# Shaping a helical minibinder against a bacterial thioesterase

A histidine, able both to hydrogen-bond and to lie against aromatic rings, marks one side of the site studied on this bacterial thioesterase. Loops and strands complete the surface, which faced a 63-residue minibinder. Every complex here was modelled, and every outcome is a prediction from those models rather than a measurement.

Target sequence: MTLSEEQREQIKTHAGRAFPFVERCGVETLEVDRGYCRMRMPLAPNHNHVGTMYAGALYTLAELPGGVIYMTSFDTSRFYPIVKDMQIRFRRPATTDIEVEVRISEEEVQRVQAEAEANGKCDFAWDTELKNSHGEVVATTRNLYQLRRIGQ

Starting binder: SEDFSKKVEELKKRISESDDKSYDGAKKIVKEFIKENPDLSDEEKIKLGYLPYYVFQLLLKKN

Modelled complex:
Amino acid sequence: MTLSEEQREQIKTHAGRAFPFVERCGVETLEVDRGYCRMRMPLAPNHNHVGTMYAGALYTLAELPGGVIYMTSFDTSRFYPIVKDMQIRFRRPATTDIEVEVRISEEEVQRVQAEAEANGKCDFAWDTELKNSHGEVVATTRNLYQLRRIGQ
Amino acid sequence: SEDFSKKVEELKKRISESDDKSYDGAKKIVKEFIKENPDLSDEEKIKLGYLPYYVFQLLLKKN
Repeated sequence: MTLSEEQREQIKTHAGRAFPFVERCGVETLEVDRGYCRMRMPLAPNHNHVGTMYAGALYTLAELPGGVIYMTSFDTSRFYPIVKDMQIRFRRPATTDIEVEVRISEEEVQRVQAEAEANGKCDFAWDTELKNSHGEVVATTRNLYQLRRIGQ
Repeated sequence: SEDFSKKVEELKKRISESDDKSYDGAKKIVKEFIKENPDLSDEEKIKLGYLPYYVFQLLLKKN
């Protein structure tokens, strides 16, 4: 099932202003669909004292797709997500705008929801690569989330 | 608790029946619902705080 154009635009708009910190970063949601998210963190408002991207902005870019995938792919009437753990490794200086792209298979979405429904919660995880405008990886992450049932 | 599950279903119904099916409209509905239910725990309030996202699923069903 794919998202309608209207739903994609509403999710993109919400993701860019979900809360004040995200809005101040200027993060751009480039594309969303069921099982898919692509985002960009601009360098200019987020550079550190030496002109490379602040490590906290890189962390934020890598984490934000979790909330977007939740909105596009999981049953938001039955479940809510939490972040359990996130590990980031910085590989090279981030000297451009930086992008992240995340996919989750439909099989994984259905597995996670079935387990969360049956047992009240289910962990799910992915790895990300944060890439500069030349396609080079500046950081990698391992993101661990948990989908939890809202009602009992 | 079964009582909380009934409150969740009632709140989902209010959101789905509202003329304003935007995220901000649903946030207002949830805020008022929490005020109507002062016995909710902090954990329960946090869980209800996720329900405005339900509007994105409702838009899909309309097509």

The binder's third helix supplied most contacts, with Y53 and F56 beside the target's histidine, H14. Each mutant was built from and compared with the parent sequence, meaning the best design up to that point. All mutations refer to the binder.

## F56L and L59E

F56L with L59E made the modelled interaction weaker. In the parent sequence, F56 had rested against target Q10, I11, H14 and M71, and L59 against target Q10. The mutant could not be placed reliably. A smaller side chain and a new charge may both have disturbed this packing.

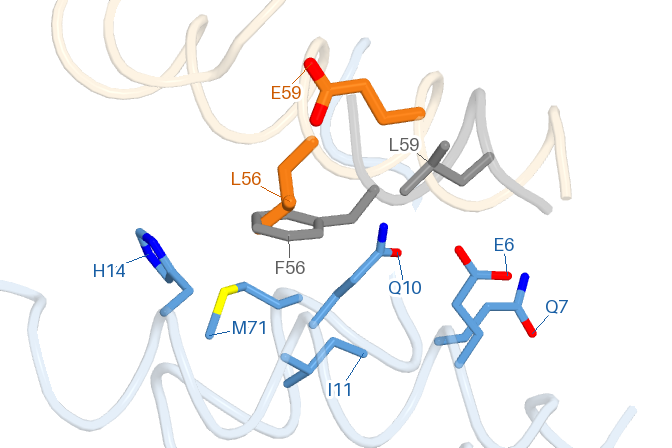
F56L and L59E near target Q10, I11, H14 and M71, with old side chains gray, new ones orange and target residues blue. Throughout, dashed lines are the polar contacts of just the one model drawn; a bond that most other predictions lack is treated as absent in the text.

## Y53F and F56S

The modelled interface deteriorated sharply with Y53F and F56S, leaving no dependable binding position. Y53 had hydrogen-bonded to target H14 and lain against target Y70, M71 and T76. Phenylalanine lacks its hydroxyl, while serine at 56 removed an entire ring, so polar and nonpolar contacts were probably sacrificed together.

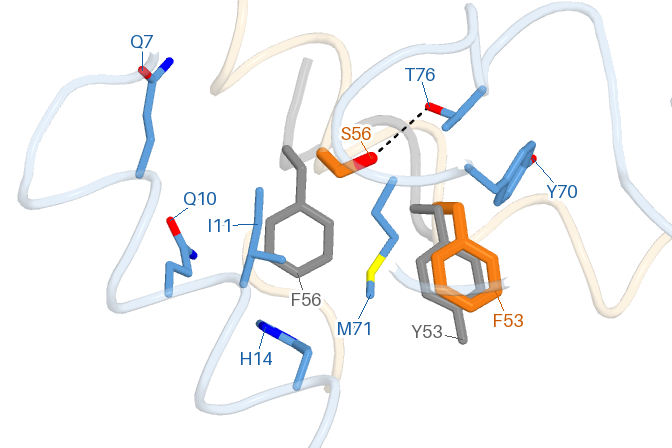
Y53F and F56S with target I11, H14, Y70, M71 and T76.

## Y23S and F56Q

Y23S and F56Q gave a much weaker modelled interaction and an uncertain placement. Y23, on the second helix, had joined F56 in covering target H14. Two polar replacements presumably offered too little surface for that histidine and the hydrophobic residues beside it.

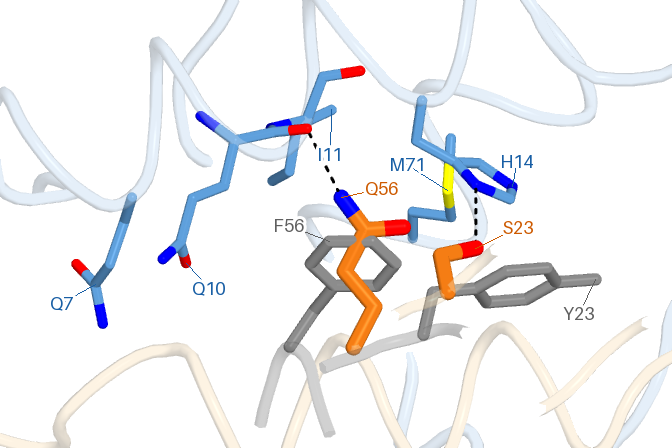
F56Q and Y23S beside target Q10, I11, H14 and M71.

## L51Y, Y53S, F56N and Q57K

With L51Y, Y53S, F56N and Q57K, the modelled interface deteriorated greatly. L51 had touched target I150, and Q57 had hydrogen-bonded to target D75 and the backbone of target T76. Lysine might suit an aspartate, but the rings at 53 and 56 were also gone, and no convincing complex emerged.

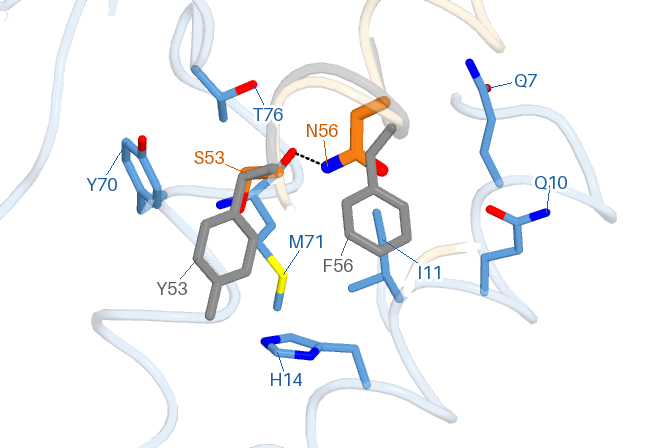
Y53S and F56N facing target H14, Y70, M71 and T76.

## N63Q

N63Q left the modelled interaction essentially unchanged. The terminal asparagine had only grazed target S4, whereas the longer glutamine formed a hydrogen bond to it. Such bonds at a flexible chain end often add little because water competes for them. The mutation was not retained.

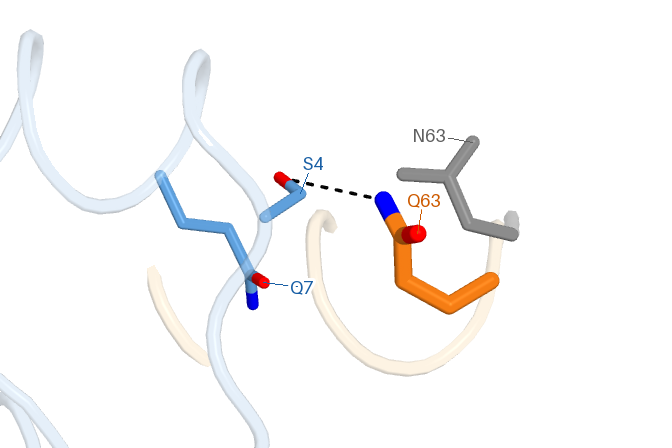
N63Q near target S4 and Q7.

## K47L, Y50L, F56H and N63Q

A far weaker modelled interaction followed K47L, Y50L, F56H and N63Q. K47 had leaned on target Y80 and I150, while Y50 had covered target Y80 and P81 and hydrogen-bonded to the proline's backbone. Leucine has neither that ring nor its hydroxyl, and histidine is more polar than phenylalanine. The mutant's position was too uncertain to apportion blame.

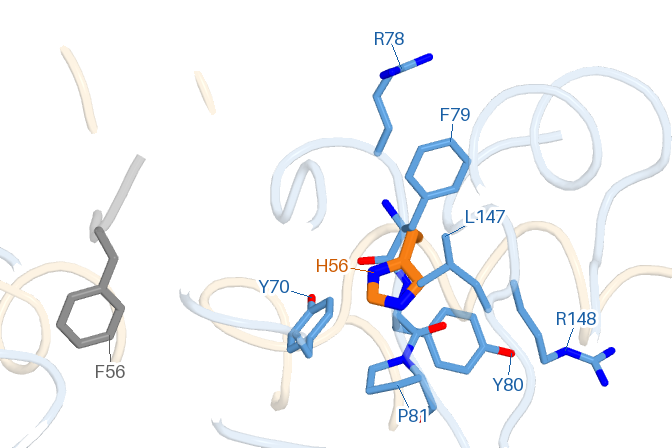
F56H, with the mutant overlaid on the parent's pose and target Y70, Y80 and P81 drawn.

## F4L, V8I, L51M and Y53E

Combining F4L, V8I, L51M and Y53E weakened the modelled interaction severely, and the binder found no trustworthy position. The first three mutations kept hydrophobic residues where the parent sequence met target I150. Y53E was more drastic, putting a charge where a ring had met target Y70 and M71. It was the likeliest cause, though untested alone.

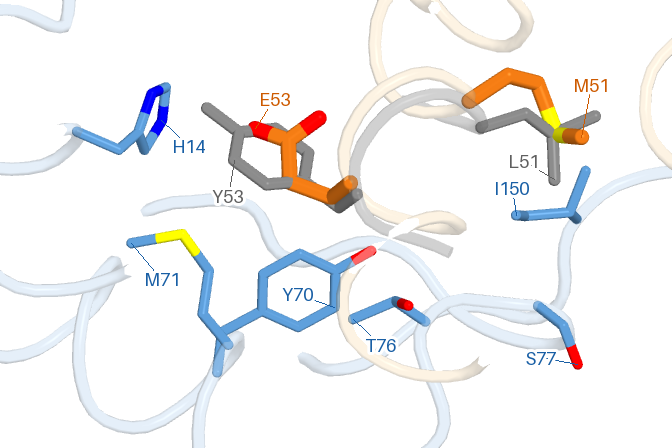
Y53E and L51M with target H14, Y70, M71, S77 and I150.

## K47Q

K47Q made the modelled interaction stronger. Glutamine kept the contact with target Y80, gave up that with target I150, and hydrogen-bonded to the backbone of target G151. Binder F4 and S5 also gained contacts with that glycine. A neutral amide, able to donate and accept hydrogen bonds, seemed well suited to this loop backbone. The mutant became the parent sequence.

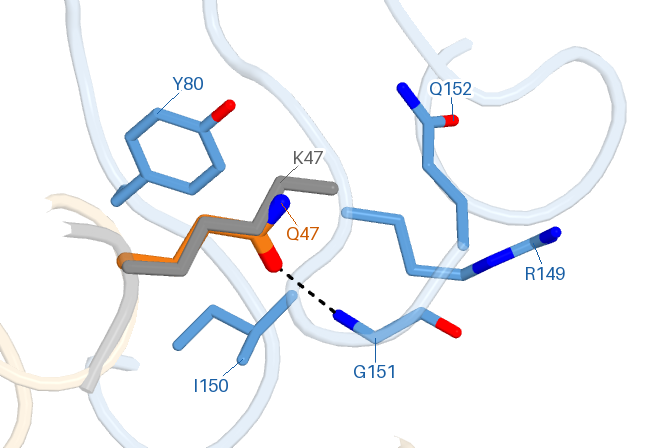
K47Q beside target Y80, I150 and G151.

## A26G, E43D, P52Q and N63Q

The modelled interface improved with A26G, E43D, P52Q and N63Q, and all four were carried forward. The contacts did not explain the gain: D43 merely brushed target Y80, and the other three had no lasting target contact. Removing a proline may have regularised the third helix, but that effect was not isolated.

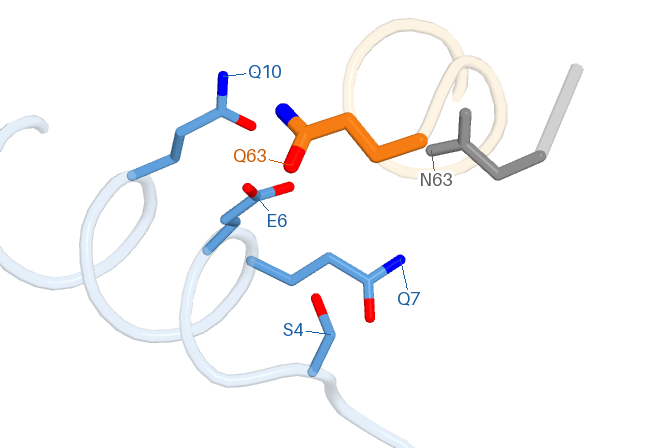
N63Q near target S4, Q7 and Q10, with the parent overlaid on the mutant's pose.

## F4W and Y23K

F4W and Y23K caused a large deterioration of the modelled interface. W4 met target G151, as F4 had. K23 still touched target H14, but replaced an aromatic ring with a positive charge close to target R17. Repulsion was a plausible explanation, although the bulkier tryptophan could have contributed.

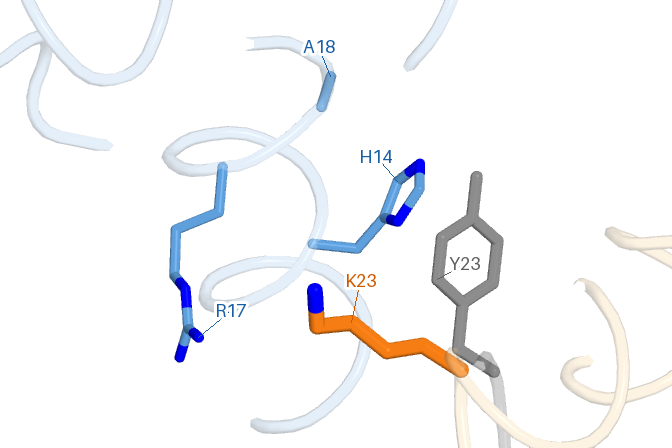
Y23K near target H14, R17 and A18.

## Q47K and Q63N

Restoring two original residues through Q47K and Q63N made the modelled interaction weaker. K47 kept contact with target Y80 but lost the hydrogen bond to the backbone of target G151, and binder K12 lost its bond to the backbone of target S77. Neither residue at 63 engaged the target steadily, which pointed again to glutamine at 47.

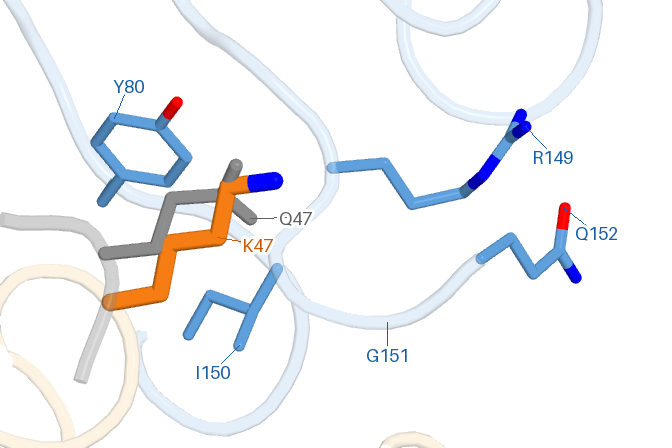
Q47K with target Y80, I150 and G151.

## Y23F and L59Q

The modelled interaction grew stronger with Y23F and L59Q. Y23 had touched only target H14, but F23 also reached target Q10, I11 and M71, perhaps because a ring without a hydroxyl is easier to bury. Q59 turned a glancing contact with target Q10 into a hydrogen bond. Meanwhile, binder F56 left target M71 and gained packing against target L3, Q7 and T72. Both mutations entered the parent sequence, their separate contributions unknown.

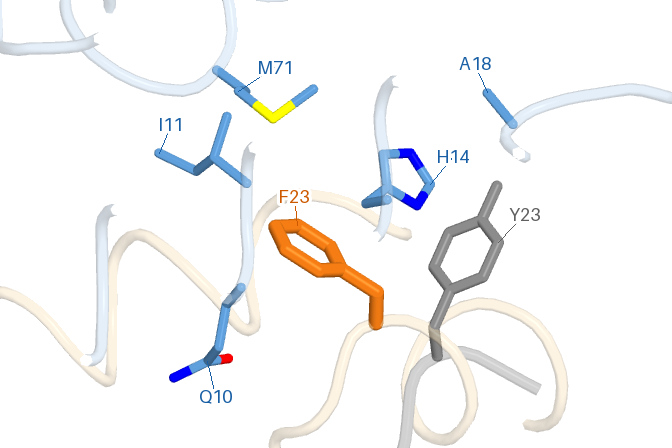
Y23F among target Q10, I11, H14 and M71.

## L11V and Y50F

L11V with Y50F weakened the modelled interaction, and the binder adopted a different pose. Y50 had covered target Y70, Y80 and P81, whereas F50 lay against target Q10, I11, H14 and M71. Position 11 made no sustained target contact in either design, so any effect of valine was probably indirect, through the binder's own packing.

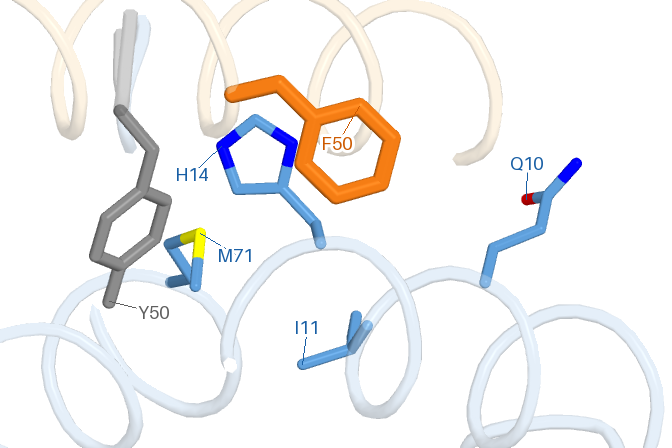
Y50F with target Q10, I11, H14 and M71, the parent overlaid on the mutant's pose.

## Y50L, Y54R, F56N and L60K

The modelled interface deteriorated badly under Y50L, Y54R, F56N and L60K, with no credible pose remaining. Y54 had rested on target S77, and F56 and L60 had shared target L3 and Q7. Removing three rings and adding two charges probably stripped too much packing surface from the third helix.

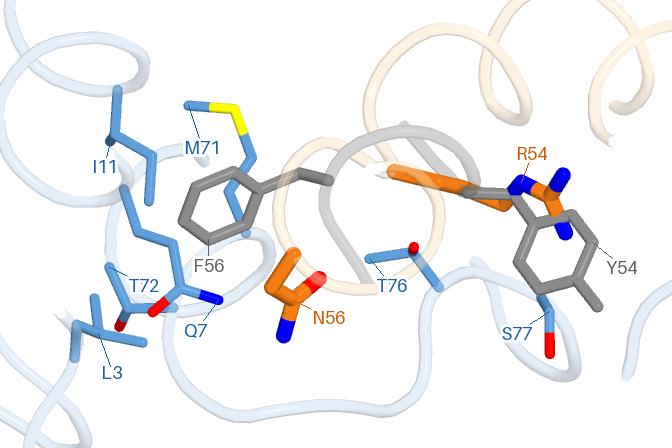
F56N and Y54R near target L3, Q7, I11, T72 and S77.

## Y50F and V55A

Y50F with V55A left the modelled interface about as good as before. F50 kept the tyrosine's packing on target Y70, Y80 and P81, suggesting that the hydroxyl was dispensable and that Y50F alone did not explain the earlier change of pose. Position 55 stayed out of steady contact. Binder Y54 and Q57 gained hydrogen bonds while F56 lost packing, changes that may have cancelled. The parent sequence was kept.

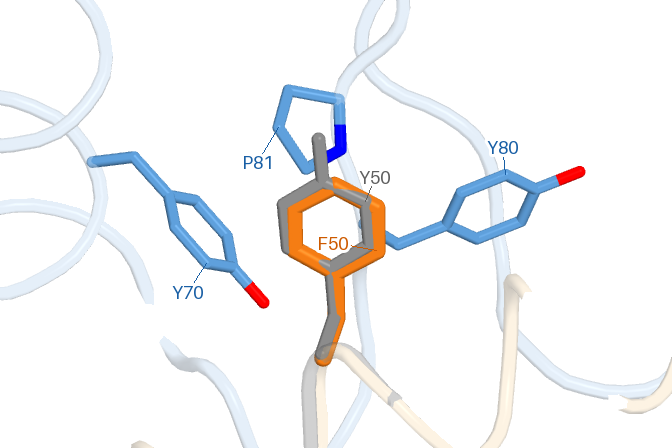
Y50F against target Y70, Y80 and P81.

## V8M, K12L, Q47Y and Y50F

V8M, K12L, Q47Y and Y50F produced a much weaker modelled interaction, without a reliable placement. V8 had touched target I150, while K12 and Q47 had hydrogen-bonded to the backbones of target S77 and G151, respectively. Since Y50F had just been tolerated, suspicion fell on losing those two polar partners or on crowding by the larger side chains.

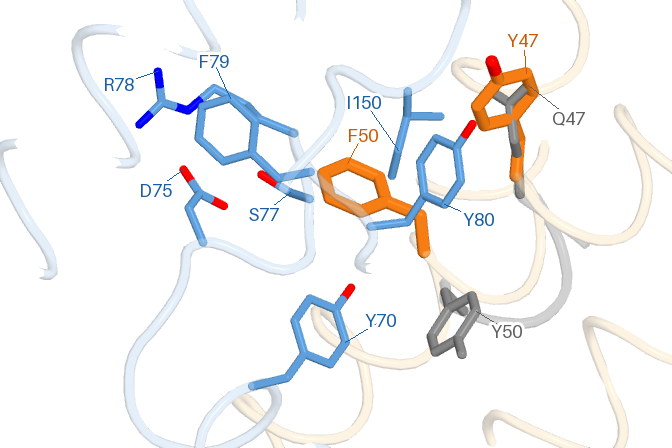
Q47Y and Y50F near target Y70, Y80 and I150, with the mutant overlaid on the parent's pose.

## K12Q, L51M, Y53F and Y54V

With K12Q, L51M, Y53F and Y54V, the modelled interaction became far weaker, although many contacts survived. Q12 still hydrogen-bonded to target S77, V54 still touched it, and M51 kept target I150. F53 preserved the ring's packing but lost the hydrogen bond to target H14, and binder Q57 lost its bonds to target D75 and the backbone of target T76. This thinner polar network may have accounted for the decline.

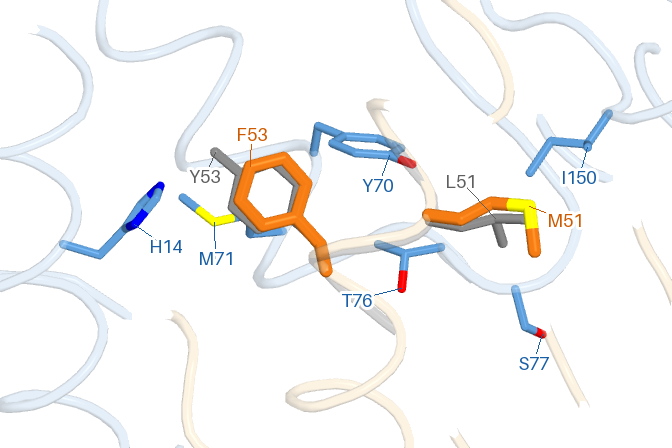
Y53F and L51M with target H14, M71, T76, S77 and I150.

## L51A and Q59S

L51A and Q59S made the modelled interface deteriorate markedly. L51 had spanned target S77 and I150, but alanine held neither. S59 only skimmed target Q7 and Q10, losing the hydrogen bond to the latter. Both replacements appeared too short, and a new backbone hydrogen bond from binder Y53 to target T76 did not compensate.

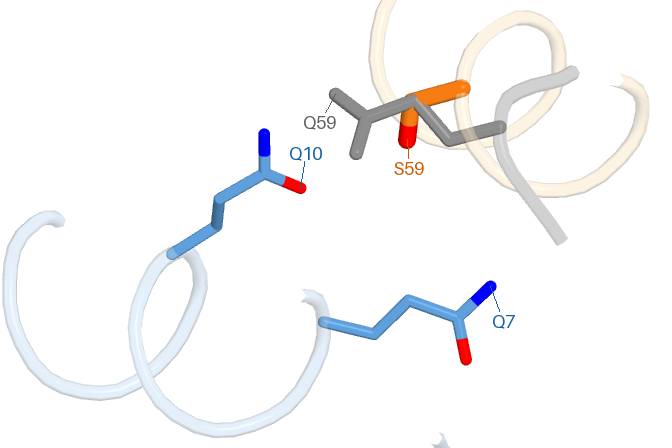
Q59S beside target Q7 and Q10.

## The resulting design and what the target favors

The best design was the mutant that introduced Y23F and L59Q, on top of A26G, E43D, K47Q, P52Q and N63Q. Its modelled interaction was far stronger than that of the starting binder, and its interface was predicted with confidence.

Final binder: SEDFSKKVEELKKRISESDDKSFDGGKKIVKEFIKENPDLSDDEKIQLGYLQYYVFQLQLKKQ

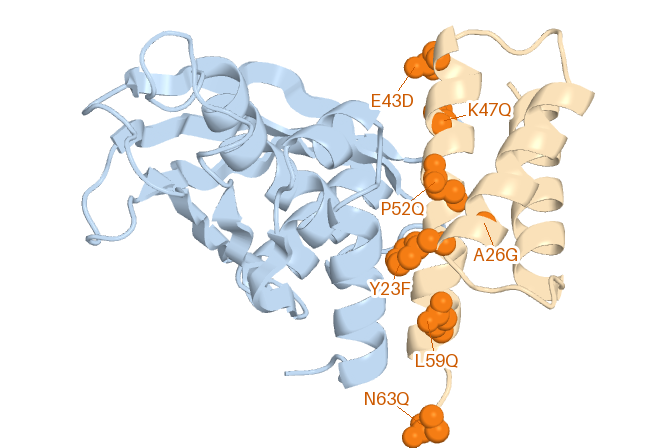
The whole final complex, with the target pale blue, the binder pale orange and side chains that differ from the start as orange spheres.

The predictions favored aromatic coverage of the target's helices: F23 and Y53 around target H14 and M71, and F56 against target I11 and T72. Position 50 accepted tyrosine or phenylalanine over target Y70, Y80 and P81. Hydrophobic V8 and L51 covered target I150, while F4, Y54 and L60 extended the packing.

Around these, the models favored polar side chains long enough to reach their partners. Glutamine at 47, facing the backbone of target G151, was the only gain shown by a single mutation. The best design also paired Y53's hydroxyl with target H14, K12 with target S77, Q57 with target D75 and T76, and Q59 with target Q10.

The predictions argued against replacing F56 or Y53, shortening the side chains at 51 and 59, or placing a positive charge at 23 near target R17. Each warning came from combined mutations, so it applies more firmly to those combinations than to any one residue.